# Designing a minibinder against proteasome assembly chaperone 4

The target was proteasome assembly chaperone 4 from Anoplura.

Target sequence: MDFNKEEIKINPSTIGVYTFTTNVAERQIKFEVLKFKDSIFVWIGEKHMRVFNDLSLSTLFPKTMEPIGTKIMGDQTNLTSSNIANKLSKKLSKPVYVSFNLVDDRLTVAVVNSKLAEEIKNNPQFF

Starting minibinder: SSELEAELEKVYAEIMEAWQSGEYENLLDLFPKYFKILMELMEDSMSPEEREALRELFAIAFQ

Here is the predicted structure of the unmutated complex.
């Protein structure tokens, strides 16, 4: 009898959940992607800290297909999550929520954007 | 507006609980609810143009 280690991923309800990590120096950055019917939510933070201090939303205007984003929660002067949401909404042609819960330095943001682009390219079914 | 601020804080706590517990279906309803309350709180501090833009964004995003 063939042993087959069946890995059962139990997703909460019907929402798709995709999790991945990357590193910036010695910090582990976690991404958690929730795929809803017509939108996605991307949480970005330190792997062991499930904080939720920031939320932005972006969608495309139907006539121009240009993204428009706004901050819903958090520091209105910090535009990082809105910028990520705009890029993702444009790339995915759907509404995107982004929660960005990291120190907002240039290297960290560059790594985050690069990892998102890589994952969308390699695993588009989760976005 | 103290009633709206209290409601916003309550919805924030619900978002926090759903996120911490992994009850992600609740987030789909809570995010638009939070946004709507926030728009109501900011209504008097926005120009008519800003209000219309946010209402259009809301309609596009949650249609």
């Amino acid at each position: 009898m063939d042993f087959n280690k069946e890995e059962i991923k139990i997703n909460p309800s019907t929402i798709g959940v995709y999790t991945f990590t990357t590193n910036v120096a010695e910090r582990q950055i976690k991404f958690e992607v929730l795929k809803f019917k017509d939108s996605i939510f991307v949480w970005i933070g330190e792997k062991h800290m499930r904080v939720f201090n920031d939320l932005s939303l972006s969608t495309l205007f139907p006539k121009t297909m240009e993204p428009i984003g706004t901050k819903i929660m958090g520091d209105q002067t910090n535009l990082t999550s809105s910028n990520i949401a705009n890029k993702l909404s444009k790339k995915l042609s759907k509404p995107v929520y982004v929660s960005f819960n990291l120190v907002d330095d240039r290297l960290t943001v560059a790594v985050v954007n690069s990892k998102l682009a890589e994952e969308i390219k390699n695993n588009p079914q989760f976005f | 507006s103290s009633e709206l601020e209290a409601e916003l804080e309550k919805v924030y706590a619900e978002i926090m609980e759903a996120w911490q517990s992994g009850e992600y279906e609740n987030l789909l309803d809570l995010f638009p609810k939070y946004f709507k309350i926030l728009m109501e709180l900011m209504e008097d501090s926005m120009s008519p143009e800003e209000r219309e833009a946010l209402r259009e964004l809301f309609a596009i995003a949650f249609q």

Every structure and effect described here was computed, not measured.

## The middle helix and its neighbours

Round 1 combined E25->D, F31->Y and I60->M. The binder's E25 had touched target S13 and I15, F31 sat among target F41, F52, L55 and Y97, and I60 lay against target T59, F61 and P62. I'd call the set a heavy loser for predicted binding. No reliable pose emerged. Burying a hydroxyl in that greasy pocket may have been costly, though any of the three swaps could be responsible.

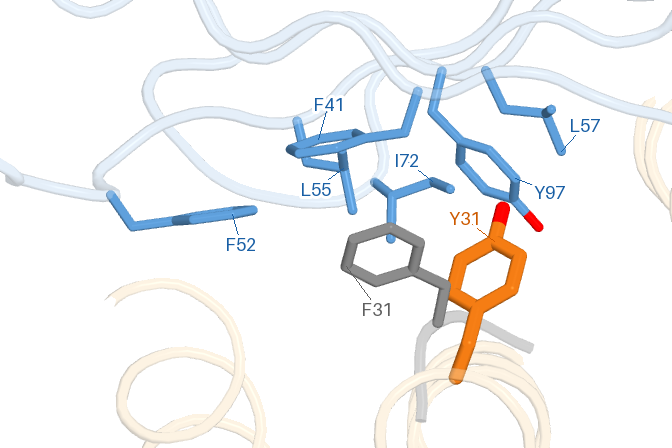
F31->Y overlaid on the earlier pose near target F41, F52, L55 and Y97, with the old side chain gray, the new one orange and target residues blue. Throughout, dashed lines are the polar contacts of just the one model drawn; some don't hold up in repeat predictions, and the text doesn't count them.

Round 2 tried Y24->E, L27->S and L57->E. Y24 had rested on target V17 and L34 and hydrogen-bonded to target E32 and R50. L27 grazed target L34, and the binder's L57 met target I68 and T70. Relative to the starting design, these swaps were likely very detrimental to binding. The model found no convincing placement, plausibly because two charges had replaced packing side chains, one beside the target's acidic E32.

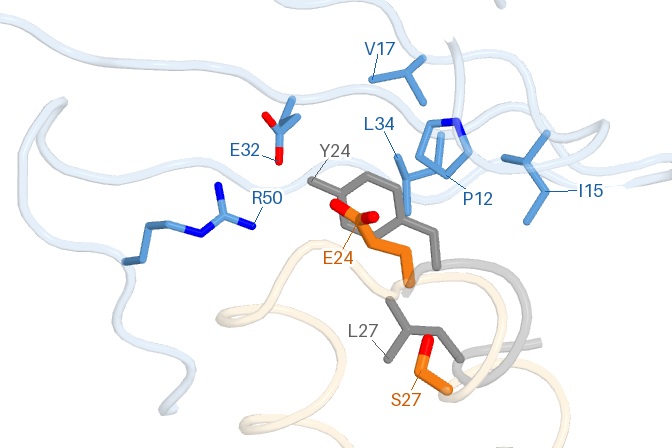
Y24->E and L27->S overlaid on the earlier pose near target V17, E32, L34 and R50.

Round 3 paired Y34->E, at a residue lying on target I72 and M73, with L57->F, next to target I68 and T70. With both in place, predicted binding fell. E34 kept the same partners, while F57 reached target L57, T59, F61 and T70. However, the binder's M16, F35 and L54 each lost a contact, so the larger ring may have nudged its neighbours off the surface.

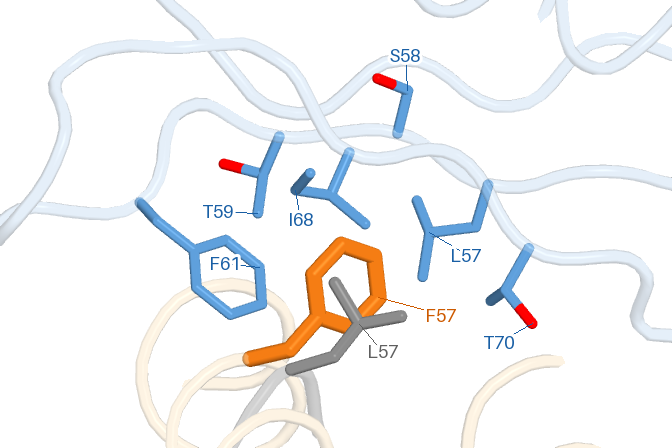
L57->F beside target L57, T59, F61, I68 and T70.

Round 4 made L27->E, L28->Y and L38->F, at leucines that respectively brushed target L34, met target F36 and rested on target I72. I'd expect this trio to be a loser for binding. The binder settled differently, with Y28 on target I15 and F38 on target E32, F41 and W43, the patch its W19 had occupied. That rearrangement obscured the individual effects.

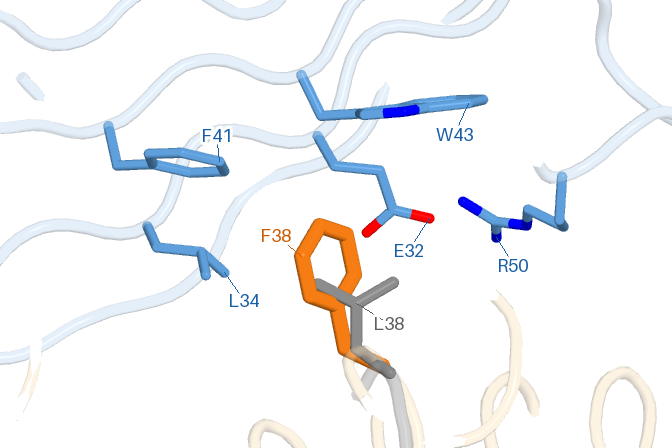
L38->F near target E32, F41 and W43, with the old binder laid onto the new pose.

Round 5 joined Y34->W, over target I72 and M73, to F62->V, where the ring had leaned on target L57 and Y97. The pair was predicted to be strongly detrimental to binding. W34 kept its packing and added a hydrogen bond to the backbone of target I72, but V62 made no lasting contact. I suspect valine was too short to hold the binder's end down.

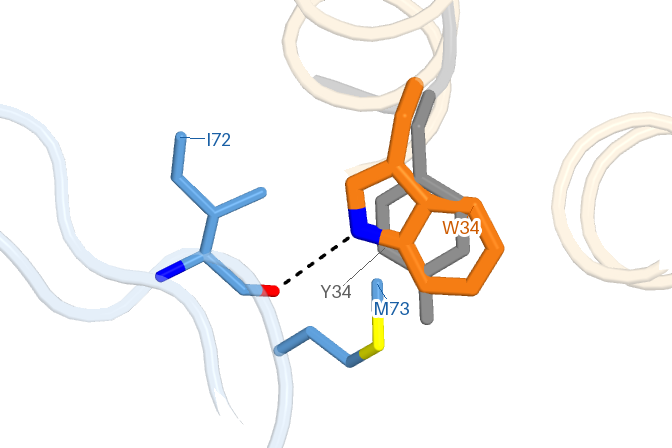
Y34->W against target I72 and M73.

## The first helix and the aromatic patch

Round 6 tested W19->L and F62->L. W19 had spread across target E32, F41, W43, R50 and F52, with a backbone hydrogen bond to that arginine, and F62 met target L57 and Y97. With the two leucines in place, modelled binding dropped sharply. There was no trustworthy pose, perhaps because neither could cover what a flat ring had.

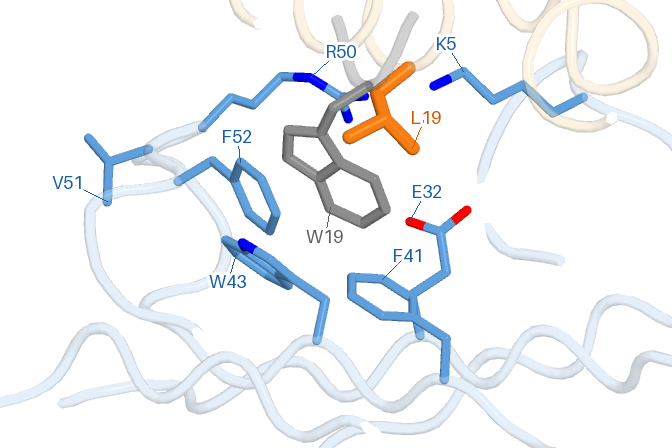
W19->L near target E32, F41, W43, R50 and F52.

Round 7 brought Y12->F, E25->P and F31->Q. Y12 had hydrogen-bonded to the backbone of target F52 and touched target M73, E25 lay by target S13 and I15, and F31 filled the pocket between target F41, F52, L55 and Y97. I'd call this a major predicted loss. No dependable complex formed. The missing hydroxyl, a backbone-constraining proline and an amide in a hydrophobic pocket were all plausible causes.

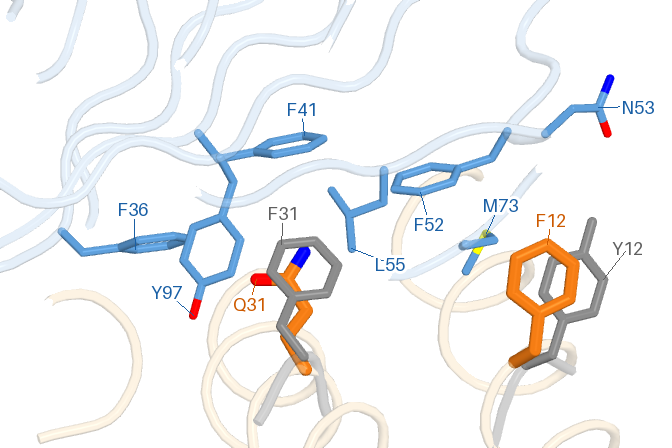
F31->Q and Y12->F overlaid on the earlier pose near target F41, F52, L55, M73 and Y97.

Round 8 combined M16->Q, at a methionine resting on target F52, with E50->R, at a glutamate with no stable partner. The pair was likely beneficial for binding, and it became the best design so far. Q16 hydrogen-bonded to the backbone of target F52, while the binder's Y12 lost its bond to that backbone. The binder's R50 bonded to target T70, and its I15 picked up target M73. Either new polar link could have helped.

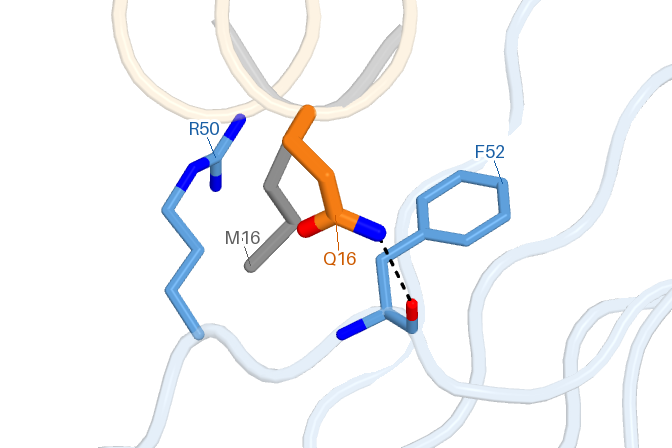
M16->Q beside target R50 and F52.

Round 9 applied Q16->K, F31->Q and P32->A to that design. Q16 had bonded to the target's F52 backbone, F31 occupied its pocket, and P32 just reached target Y97. With these in place, predicted binding fell steeply. The pose changed, K16 and A32 had no persistent partners, and Q31 bonded to the backbone of target I15 and V17. The amide seemed a poor match for the pocket.

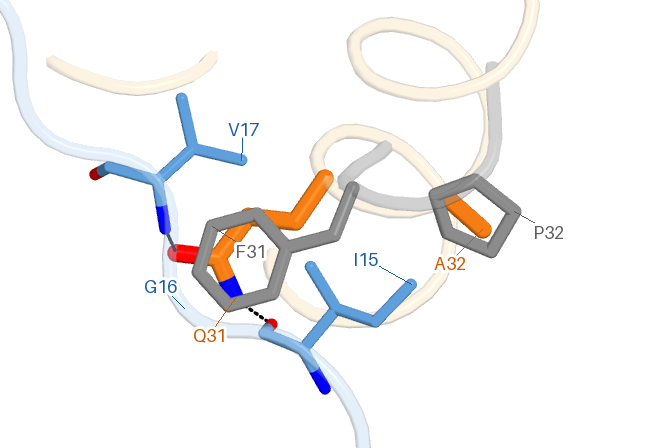
F31->Q and P32->A near target I15, G16 and V17, with the old binder laid onto the new pose.

Round 10 tried F31->S in the same pocket, A61->Y next to target L57 and P95, and F62->I next to target L57 and Y97. I'd expect this to be a big loser for binding. S31 only skimmed the target, Y61 met target T59 and P95, and I62 lost target Y97. The binder's W19 and I60 also shed contacts. Serine probably left the pocket largely empty.

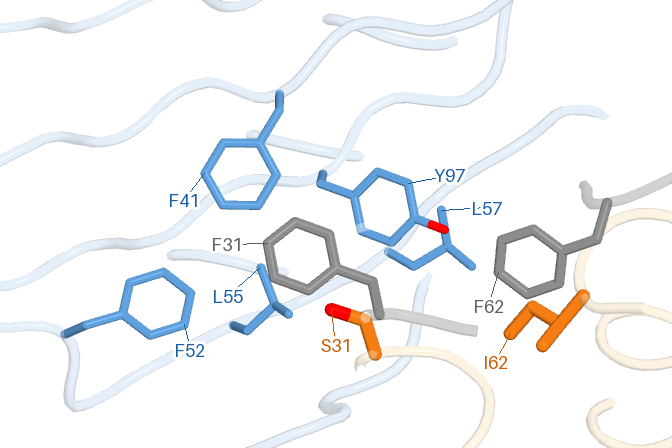
F31->S and F62->I near target F41, F52, L55, L57 and Y97.

Round 11 paired W19->M, on the patch around target W43, with F35->V, which replaced a ring spanning target L57, T70 and I72. Against the best design so far, this was predicted to be highly detrimental. M19 kept the target's aromatic residues but no longer packed against its E32 or R50. V35 reached only target I72, which the binder's Y34 lost. Both side chains were probably too small.

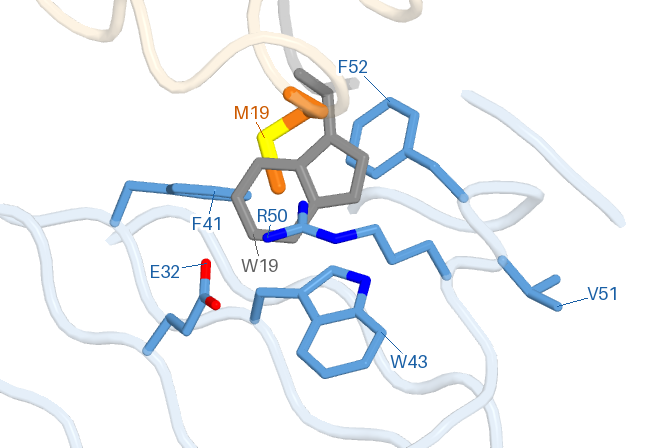
W19->M among target E32, F41, W43, R50 and F52.

## The strand around I72 and the central pocket

Round 12 made L38->N, over target I72, and F62->M, by target L57 and Y97. With both in place, computed binding stayed about level, and neither was kept. N38 hydrogen-bonded to the backbone of target I72, while M62 only grazed target Y97. The new bond may have offset lost packing, or both swaps may have mattered little.

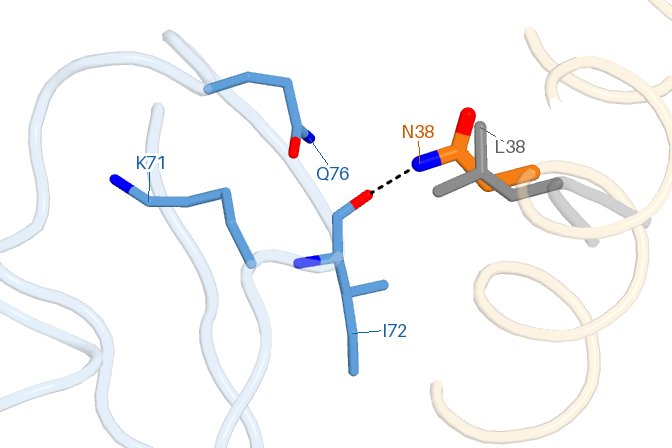
L38->N beside target K71, I72 and Q76.

Round 13 tested W19->F and F31->M, at the two rings sharing target F41 and F52. I'd call the pair neutral for predicted binding, and it was not carried forward. F19 held target W43, R50 and F52, M31 held target F41, L55 and Y97, and the binder's L27 gained target F41. A flat ring and a flexible hydrophobic chain apparently covered enough between them.

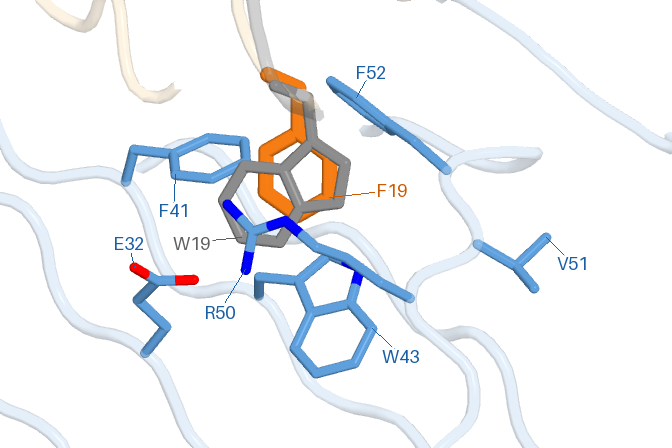
W19->F near target E32, F41, W43, R50 and F52.

Round 14 combined Q16->I, at the residue bonded to the target's F52 backbone, with L28->W, against target F36. These were likely detrimental to binding. I16 packed against target F52 but could not make the side-chain hydrogen bond, and W28 gained no partner beyond target F36. The lost bond may explain the decline, although tryptophan's bulk could have contributed.

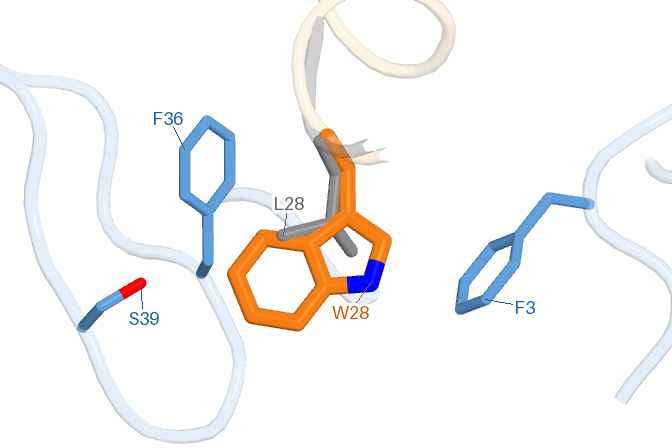
L28->W near target F3, F36 and S39.

## The third helix and the surfaces beside it

Round 15 brought L38->W, A53->E and E56->A. L38 had touched target I72, A53 lacked a regular partner, and E56 lay on target F61. With these in place, predicted binding rose, giving a new best design so far. W38 covered target T70 and I72, E53 reached target I68, and A56 kept target F61. The binder's R50 bonded to the backbone of target G69, its L57 packed on that glycine, and its E25 bonded to target T14. Broader coverage of the target's strand from I68 to I72 was a likely reason.

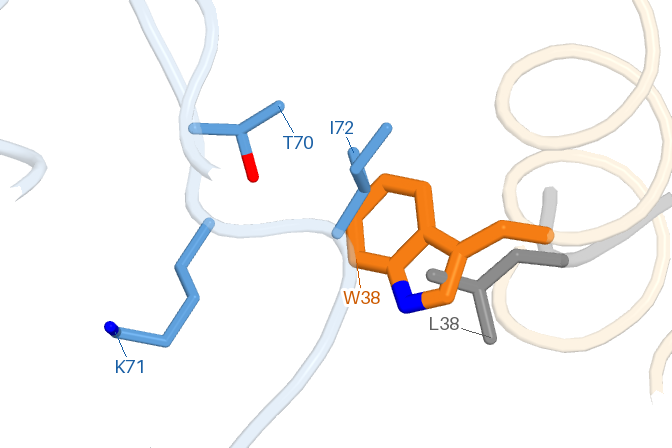
L38->W over target T70, K71 and I72.

Round 16 tried L28->H beside target F36, F35->Y over target L57, T70 and I72, and A61->V next to target P95. I'd call the set a predicted winner, and all three swaps were carried forward. H28 and Y35 kept the same partners, while V61 added target L57 and T59. The binder's I15 and Q20 gained packing on target M73 and R50, respectively. Valine may have filled a small gap, but it was never tested alone.

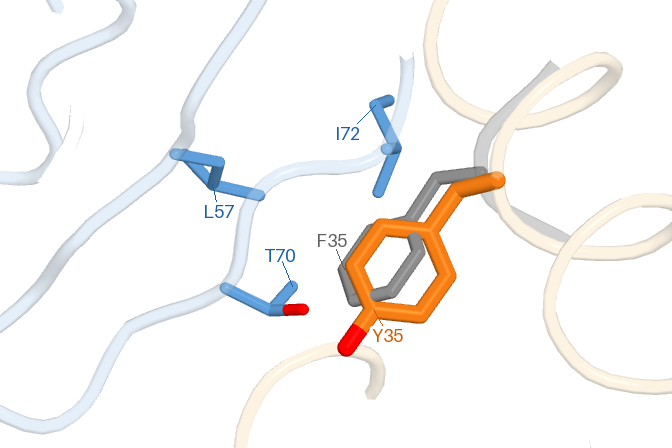
F35->Y against target L57, T70 and I72.

Round 17 made W19->Q on the patch around target W43, Y35->I over target L57, T70 and I72, and E53->I beside target I68. Relative to the best design so far, this was expected to weaken binding. The binder repositioned, with Q19 at target V17 and F126, I35 on target L34 and I53 on target M73. Removing two broad rings probably loosened the original fit.

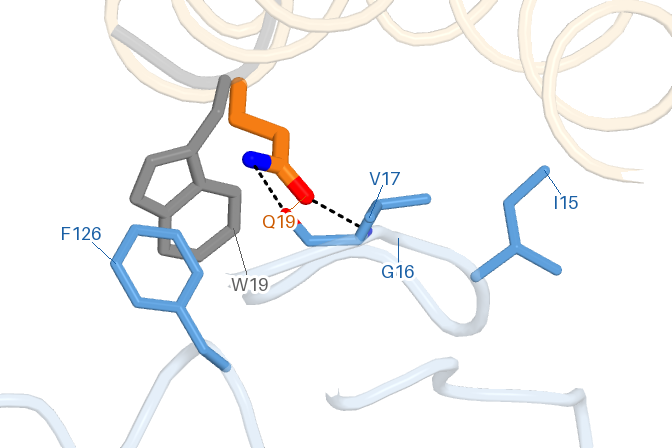
W19->Q near target V17 and F126, with the old binder laid onto the new pose.

Round 18 combined F31->L, R50->Q and L57->A. F31 had filled the central pocket, the binder's R50 bonded to the target's G69 backbone, and its L57 touched target L57, T59 and G69. With these in place, modelled binding fell a long way. In a different pose, L31 met target I10, while Q50 and A57 made only glancing contacts. Shortening three contact residues together may have left too little to hold the binder in position.

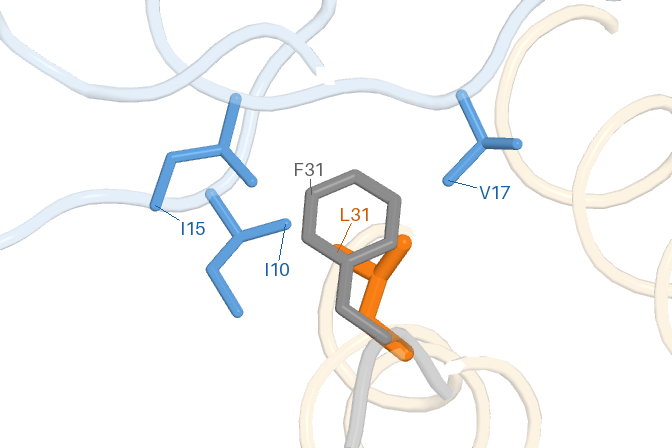
F31->L near target I10, I15 and V17, with the old binder laid onto the new pose.

## What this target wants

The best design overall came from round 16, with a confidently modelled interface and far better predicted binding than the start. It carried M16->Q, L28->H, F35->Y, L38->W, E50->R, A53->E, E56->A and A61->V.

Final sequence: SSELEAELEKVYAEIQEAWQSGEYENLHDLFPKYYKIWMELMEDSMSPERREELRALFAIVFQ

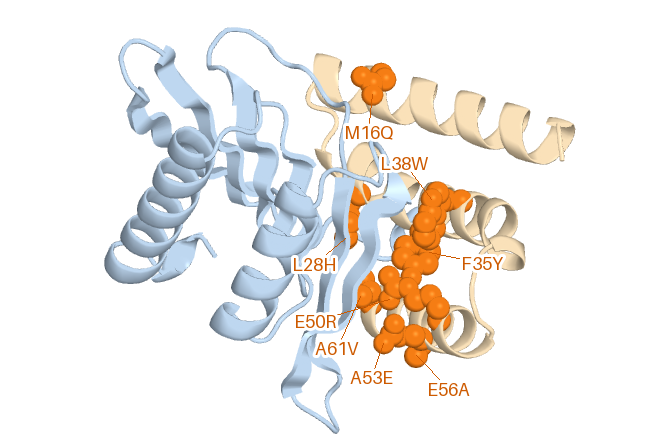
The final complex, with the target pale blue, the binder pale orange and side chains that differ from the start shown as orange spheres.

The predictions favored large hydrophobic side chains at the centre, though swaps always came in groups, so each preference is an inference. Binder position 19 suited an aromatic ring on the target's W43 and F52, and position 31 suited phenylalanine between target F41, F52, L55 and Y97. Phenylalanine at 19 with methionine at 31 was tolerated. Position 35 suited phenylalanine or tyrosine across target L57, T70 and I72.

Around that core, the models favored a binder with Y24 bonded to target E32 and R50, Y34 and W38 over target I72, and L57, I60, V61 and F62 along the surface around target L57 and T59. The binder's Q16 and R50 supplied polar side chains able to reach the target's backbone at F52 and G69.

The predictions argued against nonaromatic residues at binder position 19, polar residues or leucine at 31, and valine or isoleucine at 35. Large aromatics at 28, branched aliphatics at 62 and replacements for leucine at 57 also appeared only in variants predicted to bind less well.